Refining a nanobody against a SprT-like domain-containing protein

The starting design is a 124-residue nanobody set against a SprT-like domain-containing protein from the Microgenomates group. Every structure and outcome described here is a computed prediction, and none comes from an assay. Residues are numbered sequentially along each chain, not by an antibody scheme.

Target sequence: MRTNLYLSKRLDSIWENRFFDVPRKNKIDIRFGRAANYRFGSIRYCYNDRSVRITINGRFQDEKYPDDIIDHTISHELCHYAHGFPTPGPRLSRYPHRGGIIDKEMTKRGLGHLITFYKSWVKAYIKSI

Starting design: QVQLQESGGGLVQAGGSLRLSCTVSGRSINDFAMGWFRQAAGKGREFVAAMRPSTGFTYHTDSVKGRFTISKDSAKNTMYLQMNSLKPEDTAVYYCAHSRGRGIYVIPEGYVNWGQGTQVTVSS

Here is the predicted structure of the unmutated complex.
Amino acid sequence: MRTNLYLSKRLDSIWENRFFDVPRKNKIDIRFGRAANYRFGSIRYCYNDRSVRITINGRFQDEKYPDDIIDHTISHELCHYAHGFPTPGPRLSRYPHRGGIIDKEMTKRGLGHLITFYKSWVKAYIKSI
Amino acid sequence: QVQLQESGGGLVQAGGSLRLSCTVSGRSINDFAMGWFRQAAGKGREFVAAMRPSTGFTYHTDSVKGRFTISKDSAKNTMYLQMNSLKPEDTAVYYCAHSRGRGIYVIPEGYVNWGQGTQVTVSS
């Protein structure tokens, strides 16, 4: 079973290599959440300590799922963070998922492979559940 | 244990320049991110600039962009802050710090070890 330490290491690696220009304005926490069929991840602002939590679908603790879905999910949430969501303050877009803005951001950062992986993998995943 | 020591502070007239140094012992500065913060009297610590020495990436707060430059000398395990065009509002105690990993934080909570501080005073 994958651990929260596994997630932290992958987060830091992706951040250093692909999001190096995005400063951390918050304490960052990443962990597995509950297992779900369709929601792969989320990012939220914790008002009590001003931290940011990235939550990864608990189903992906099972190592039978490819690392690339975890990397895609992390990269997706980091794009939201780079755009100012979910923290208080200005955002780069009023509608963060409209017009493929996250896919464009990921492509700009050299993460197009994860988008290609995701589109193919999700079709197979939905059929398997 | 990682230790940091600042130097280079002092009194300077507005428009002048100073170079601050932060020498690190115990670990290589390439192992983490390094940051400069400042604290004016009666205020909290304010982010000034940070770098990732391993890649040379730098990030500056808007109020010092174009005036302050963060840099390093890896052979001396030392980070610098070149402060040009100094203003009275730059008067503060300047602190250096390092993060746990290589992530650049703009908040003090991202940094795990701090220097003792060096006073910078800019007179009009």
């Amino acid at each position: 079973m994958r651990t929260n330490l596994y997630l932290s290491k992958r987060l830091d690696s992706i951040w250093e290599n692909r999001f190096f220009d995005v400063p951390r304005k918050n304490k960052i926490d990443i962990r597995f959440g509950r297992a779900a069929n369709y929601r792969f991840g989320s990012i939220r602002y914790c008002y009590n300590d001003r931290s940011v939590r990235i939550t990864i679908n608990g189903r992906f603790q099972d190592e039978k799922y490819p690392d690339d879905i975890i990397d895609h999910t992390i990269s997706h949430e980091l794009c939201h963070y780079a755009h100012g969501f979910p923290t208080p303050g200005p955002r780069l877009s009023r509608y963060p998922h409209r017009g493929g803005i996250i896919d464009k951001e990921m492509t700009k950062r050299g993460l197009g492979h994860l988008i290609t992986f995701y589109k193919s993998w999700v079709k197979a995943y939905i059929k398997s559940i | 244990q990682v230790q940091l020591q600042e130097s280079g502070g002092g009194l300077v007239q507005a428009g002048g320049s100073l170079r601050l140094s932060c020498t690190v012992s115990g670990r290589s500065i390439n192992d983490f991110a390094m940051g400069w913060f400042r604290q004016a009297a009666g205020k909290g610590r304010e982010f000034v600039a940070a770098m990732r020495p391993s890649t040379g990436f730098t990030y500056h707060t808007d109020s010092v962009k174009g005036r302050f430059t963060i840099s390093k000398d890896s052979a001396k395990n030392t980070m610098y802050l070149q402060m040009n065009s100094l203003k009275p509002e730059d008067t503060a105690v300047y602190y250096c710090a390092h993060s746990r990993g290589r992530g650049i934080y703009v908040i003090p909570e991202g940094y795990v070890n701090w220097g003792q501080g060096t006073q910078v005073t800019v007179s009009s």

The nanobody sits on a target loop running from F20 to K27 and on the helix just before it. In the binder's CDR2, R52 rests against target E16, F57 covers F20 and D21, and Y59 lies on P23. In CDR3, I104 and V106 form main-chain hydrogen bonds with the backbone of target R24, and V106 also touches P23 and K25. Binder Y105 lies against R24 and hydrogen-bonds to it, I107 meets K25 and N26, and E109 reaches K27. Each step mutates the working design, meaning the best one so far.

1. R52K/F57L changes the CDR2 arginine beside target E16 and the phenylalanine over F20 and D21. Here the pair sharply lowers predicted binding. The model can no longer place the nanobody reliably. Lysine keeps the charge and leucine the hydrophobicity, so the loss of broad, flat side chains may matter, though neither mutation is tested alone. The starting design stays.

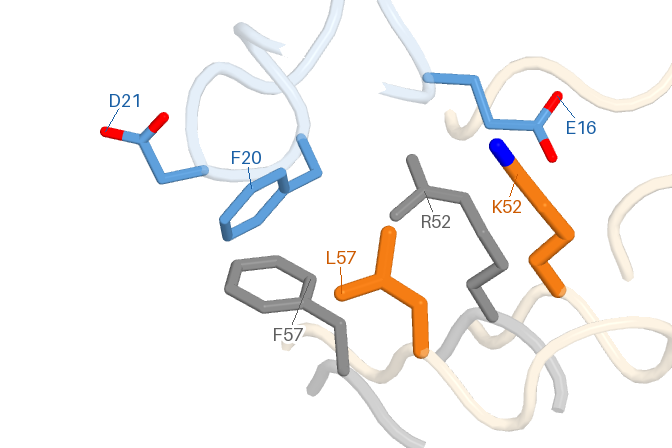
R52K/F57L near target E16, F20 and D21, with old side chains in gray, new ones in orange and target residues in blue. The close-ups each come from a single predicted structure, whose polar contacts are dashed; the discussion ignores those that don't recur across predictions.

2. Y59L/Y105G replaces the binder tyrosines that meet target P23 and R24, respectively. Placed in the working design, the pair shifts modelled binding very unfavorably and is dropped. No dependable bound arrangement emerges. Both aromatic rings are gone and glycine may loosen CDR3, but this step cannot separate those effects.

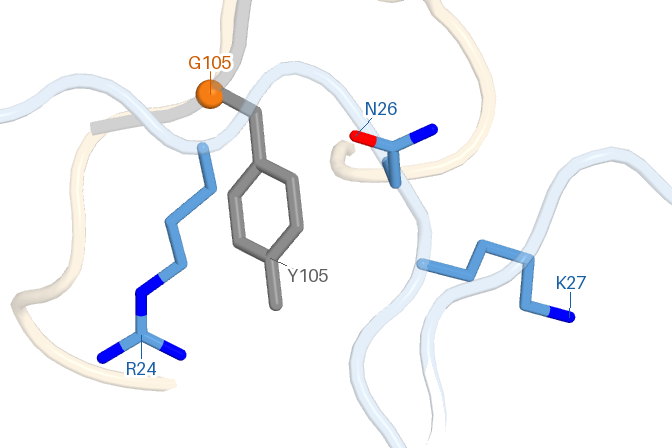
Y105G laid onto the earlier design's pose, with target R24, N26 and K27.

3. Y105A cuts the CDR3 tyrosine that lies against target R24 down to a methyl group. Scoring it suggests far poorer predicted binding, and the nanobody's position becomes uncertain. Losing this side chain is therefore enough, even with Y59 intact and no added glycine. The ring probably gives the long arginine a surface to lie along, and Y105 stays.

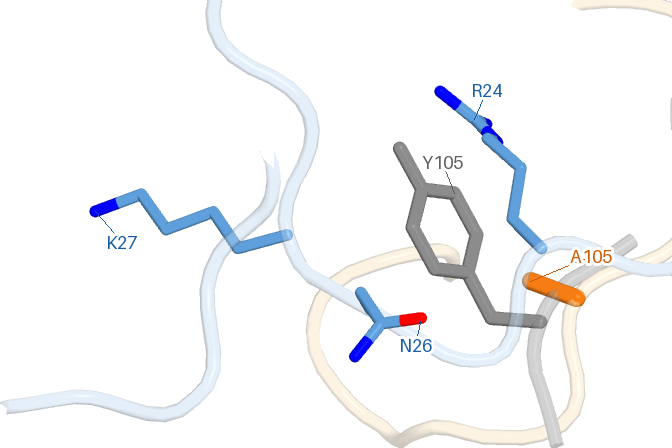
Y105A with target R24, N26 and K27.

4. R52I/R102M removes two binder arginines near target E16: R52 rests on it, while R102 in CDR3 only grazes it. The pair is predicted to disfavor complex formation and is not kept. M102 gains closer contact and a backbone hydrogen bond with E16, but I52 merely brushes F20, and binder E109 leaves target K27. Giving up positive charge beside a glutamate may cost more than the new contacts return.

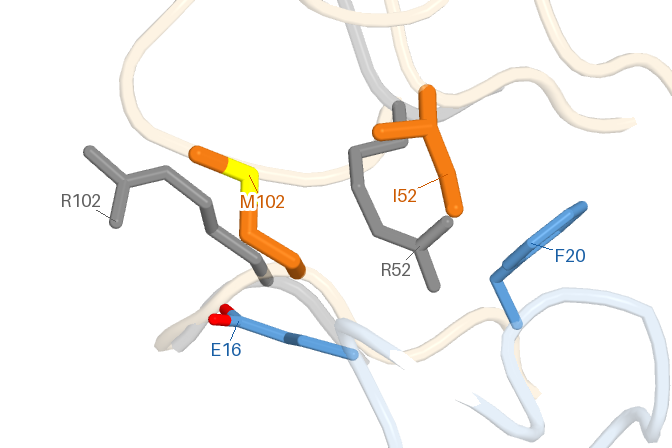
R52I/R102M with target E16 and F20.

5. Y105T puts a small, branched alcohol in place of the tyrosine that hydrogen-bonds to target R24. The expected effect is that binding gets much weaker, so the tyrosine remains. The model finds no convincing complex. A hydroxyl so close to the backbone presumably replaces neither the reach nor the surface of the ring.

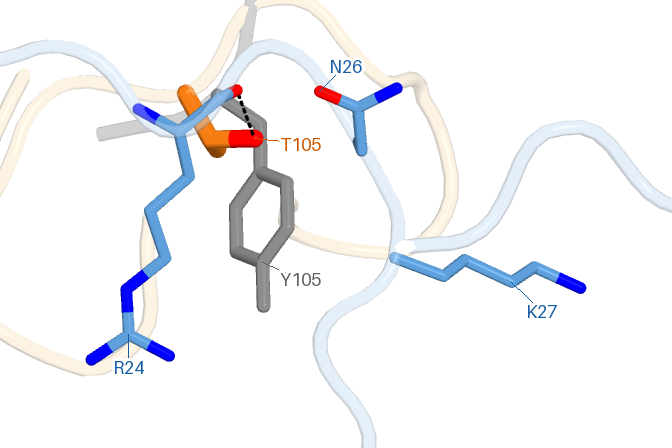
Y105T with target R24, N26 and K27.

6. F57P exchanges the CDR2 ring over target F20 and D21 for proline. It appears detrimental to predicted binding and is set aside. P57 still touches F20 but no longer reaches D21. Elsewhere, binder I104 picks up target P23 and E109 loses K27. Proline's shorter reach and constrained backbone could both contribute.

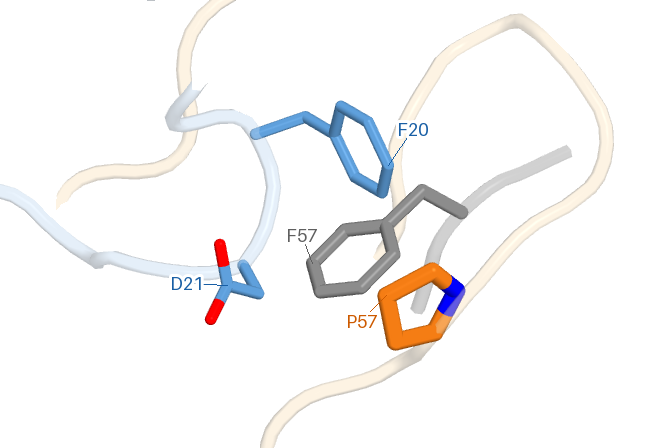
F57P with target F20 and D21.

7. F57R puts a long, positive side chain at the same position, where phenylalanine covers target F20 and D21. Here the mutation lowers computed binding, and F57 stays. Arginine might be expected to pair with the aspartate, yet it touches only F20. Like proline, it gives up D21, which suggests that an aromatic face fits this spot better.

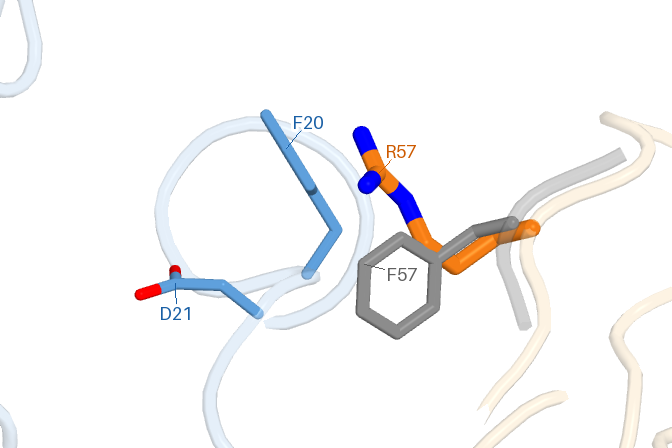
F57R with target F20 and D21.

8. Y105Q offers target R24 a flexible amide in place of the tyrosine's ring and hydroxyl. In the working design, it shifts predicted binding very unfavorably and is discarded. There is no trustworthy pose to inspect. Together with alanine and threonine, glutamine points to a need for the large ring, which hydrogen-bonding ability alone does not meet.

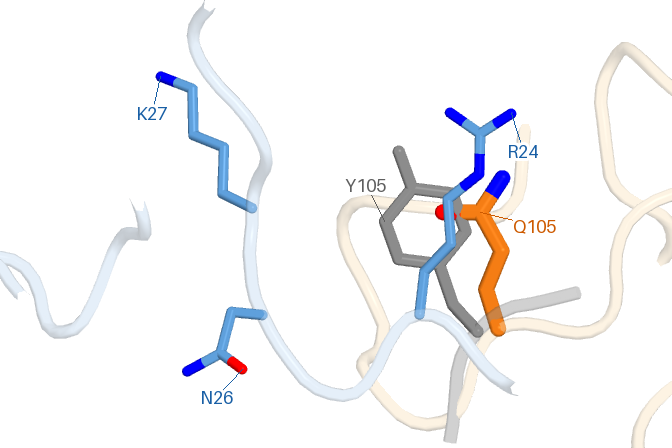
Y105Q with target R24, N26 and K27.

9. S54R/E109P alters a CDR2 serine that skims target E16 and the CDR3 glutamate against K27. Scoring the pair suggests poorer modelled binding, so neither is kept. R54 still only skims E16, P109 retains contact with K27, and binder R52 gains a hydrogen bond to the backbone of target F20. These contacts do not explain the decline, though losing a negative charge near lysine or stiffening CDR3 might.

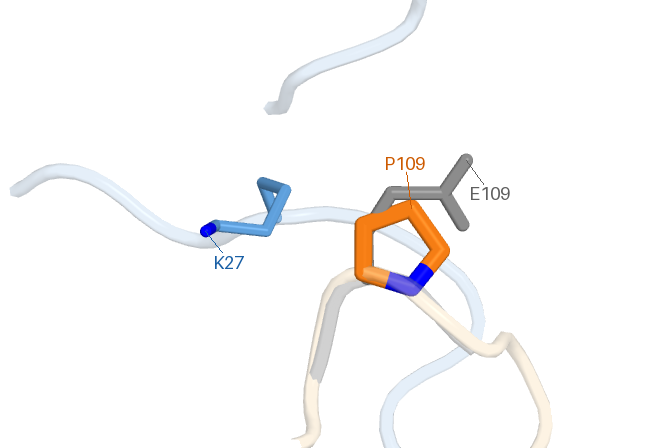
E109P with target K27.

10. R102K swaps one positive residue for another where CDR3 lightly touches target E16. It is expected to leave complex formation about unaffected. K102 settles more closely against E16 without a clear benefit, suggesting that either basic side chain serves. The working design keeps R102.

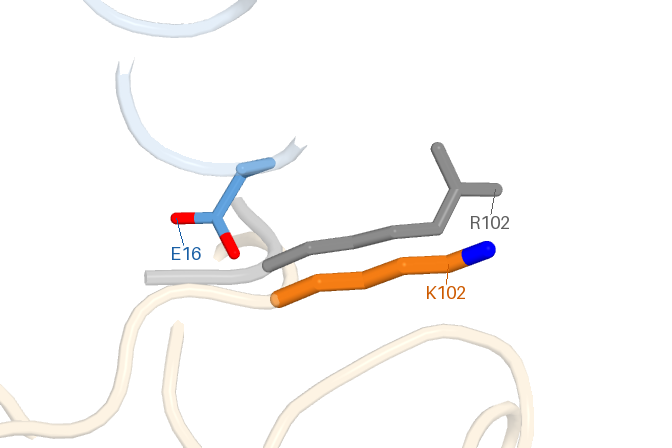
R102K with target E16.

11. V106F enlarges the CDR3 valine that touches target P23 and K25 while its backbone pairs with R24. The predicted effect is that binding gets much weaker, and the mutation is dropped. The nanobody has no well-defined placement. With the two backbones so close, there is probably too little room for a phenyl ring.

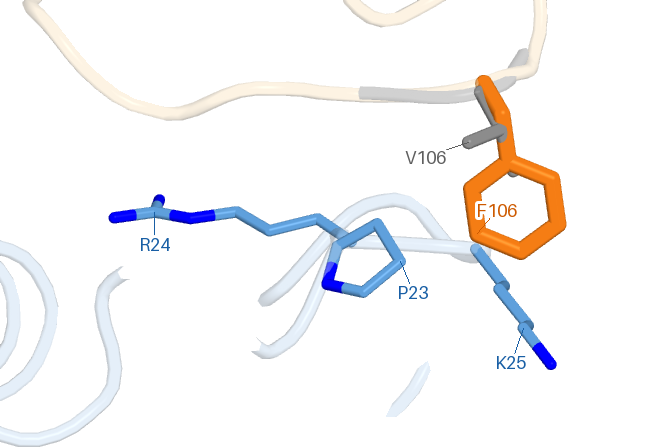
V106F laid onto the earlier design's pose, with target P23, R24 and K25.

12. G103T/I107L changes a CDR3 glycine that hardly reaches target R24 and the isoleucine against K25 and N26. The pair appears beneficial to predicted binding and joins the working design. T103 now nestles against target W15 and R24, while L107 meets N26 and K27. In CDR2, R52 gains a hydrogen bond to the E16 backbone, and Y59 both touches and hydrogen-bonds to K25. Binder F57, V106 and E109 lose contact with target F20, P23 and K27, respectively. Filling space beside W15 is a plausible source of the gain, but the credit cannot be divided between the mutations.

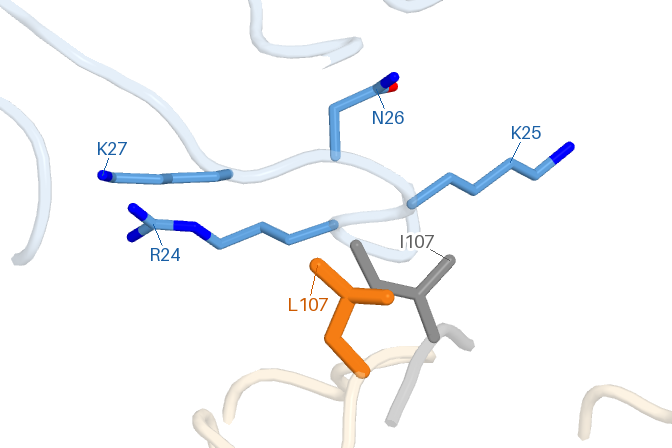
I107L with target R24, K25, N26 and K27.

13. L107Y puts a larger, aromatic residue where the new leucine meets target N26 and K27. Here the mutation lowers modelled binding, and L107 stays. Y107 spreads across R24 to K27, and binder E109 forms a salt bridge with K27. However, T103 loses target W15 and Y105 loses its hydrogen bond to R24. The added bulk may pull the rest of CDR3 out of its fit, so broader local contact need not help.

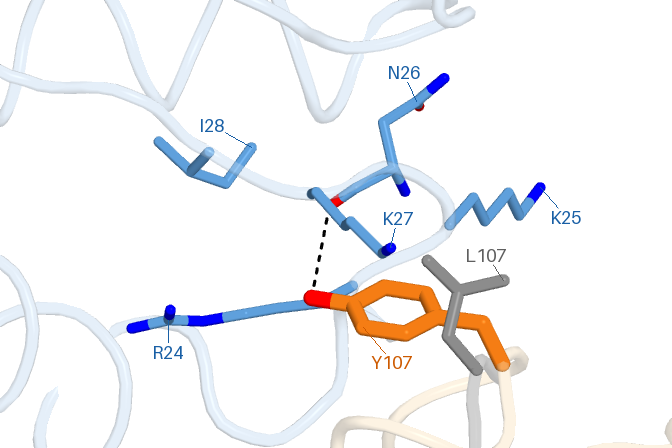
L107Y with target R24, K25, N26, K27 and I28.

14. V106A shrinks the valine that now touches target K25 and pairs with the R24 backbone. Introduced into the working design, it shifts expected binding unfavorably and is not kept. A106 preserves those interactions, and binder L107 adds contact with K25, so the contacts offer no clear explanation. Since phenylalanine also fares poorly, valine may supply the appropriate volume, with branching that favors an extended backbone.

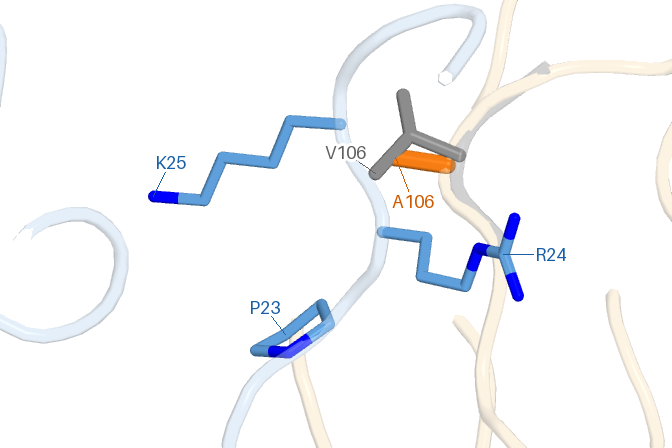
V106A with target P23, R24 and K25.

15. I104V trims a carbon from the CDR3 residue that, in the working design, leans on target P23 and pairs with the R24 backbone. Scoring it suggests better predicted binding, and it is carried forward. V104 keeps the same contacts, while binder R102 gains a backbone hydrogen bond to target E16 and Y105 loses its hydrogen bond to R24. The smaller side chain may let CDR3 settle toward the helix. The result also hints that the ring of Y105 matters more than its hydrogen bond.

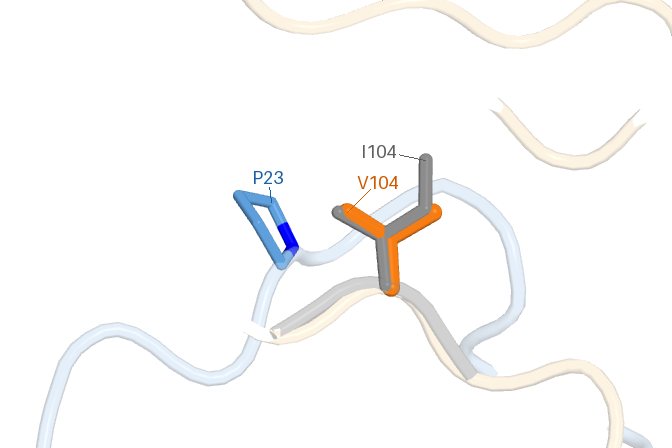
I104V with target P23.

16. T103S removes a methyl group from the threonine against target W15 and R24, keeping its hydroxyl. It is predicted to disfavor complex formation strongly, so T103 stays. S103 makes only glancing contact with W15, E16 and R24, and the return of the hydrogen bond from binder Y105 to R24 does not compensate. This single mutation shows that T103 matters in the model, probably because its methyl fills the space beside the tryptophan.

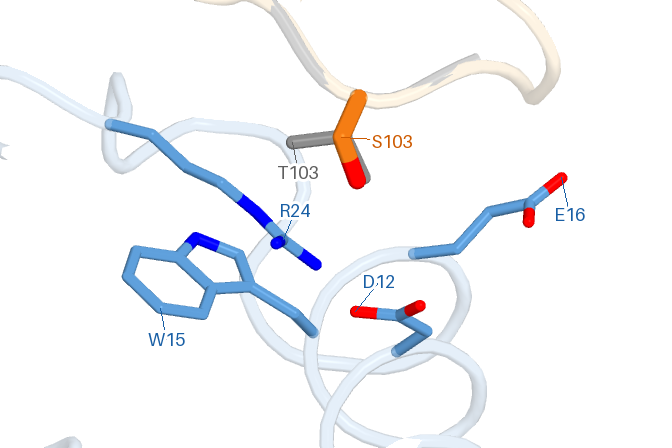
T103S with target D12, W15, E16 and R24.

The best design overall is the one from step 15, carrying G103T/I104V/I107L. It is predicted to bind far better than the starting design, and its interface is modelled with confidence.

Final design: QVQLQESGGGLVQAGGSLRLSCTVSGRSINDFAMGWFRQAAGKGREFVAAMRPSTGFTYHTDSVKGRFTISKDSAKNTMYLQMNSLKPEDTAVYYCAHSRGRTVYVLPEGYVNWGQGTQVTVSS

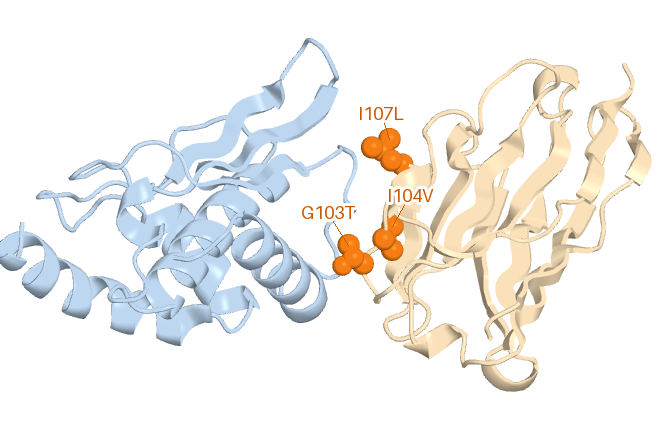
The whole final complex, with the target in pale blue, the binder in pale orange and the side chains of G103T/I104V/I107L as orange spheres.

Against this target, the predictions favor a CDR3 that pairs with the backbone of target R24 through compact, branched residues at binder positions 104 and 106, with valine the best tried at both. Around them, they favor threonine at 103 against target W15 and R24, tyrosine at 105 along R24, and leucine over tyrosine at 107 beside N26 and K27. In CDR2, aromatic F57 and Y59 cover target D21, P23 and K25. Positive residues at binder 52 and 102 seem to suit the area around target E16: R102 forms a salt bridge with it in the final model, and lysine serves about as well in the starting design. The evidence for R52 and Y59 is less direct, because they change only in pairs.

The predictions argue most strongly against small or non-aromatic replacements for Y105, a bulky ring at 106 and loss of the methyl at 103. They also disfavor alanine at 106 and proline or arginine at 57. Close fit along the target loop appears to count for more than an added hydrogen bond or salt bridge.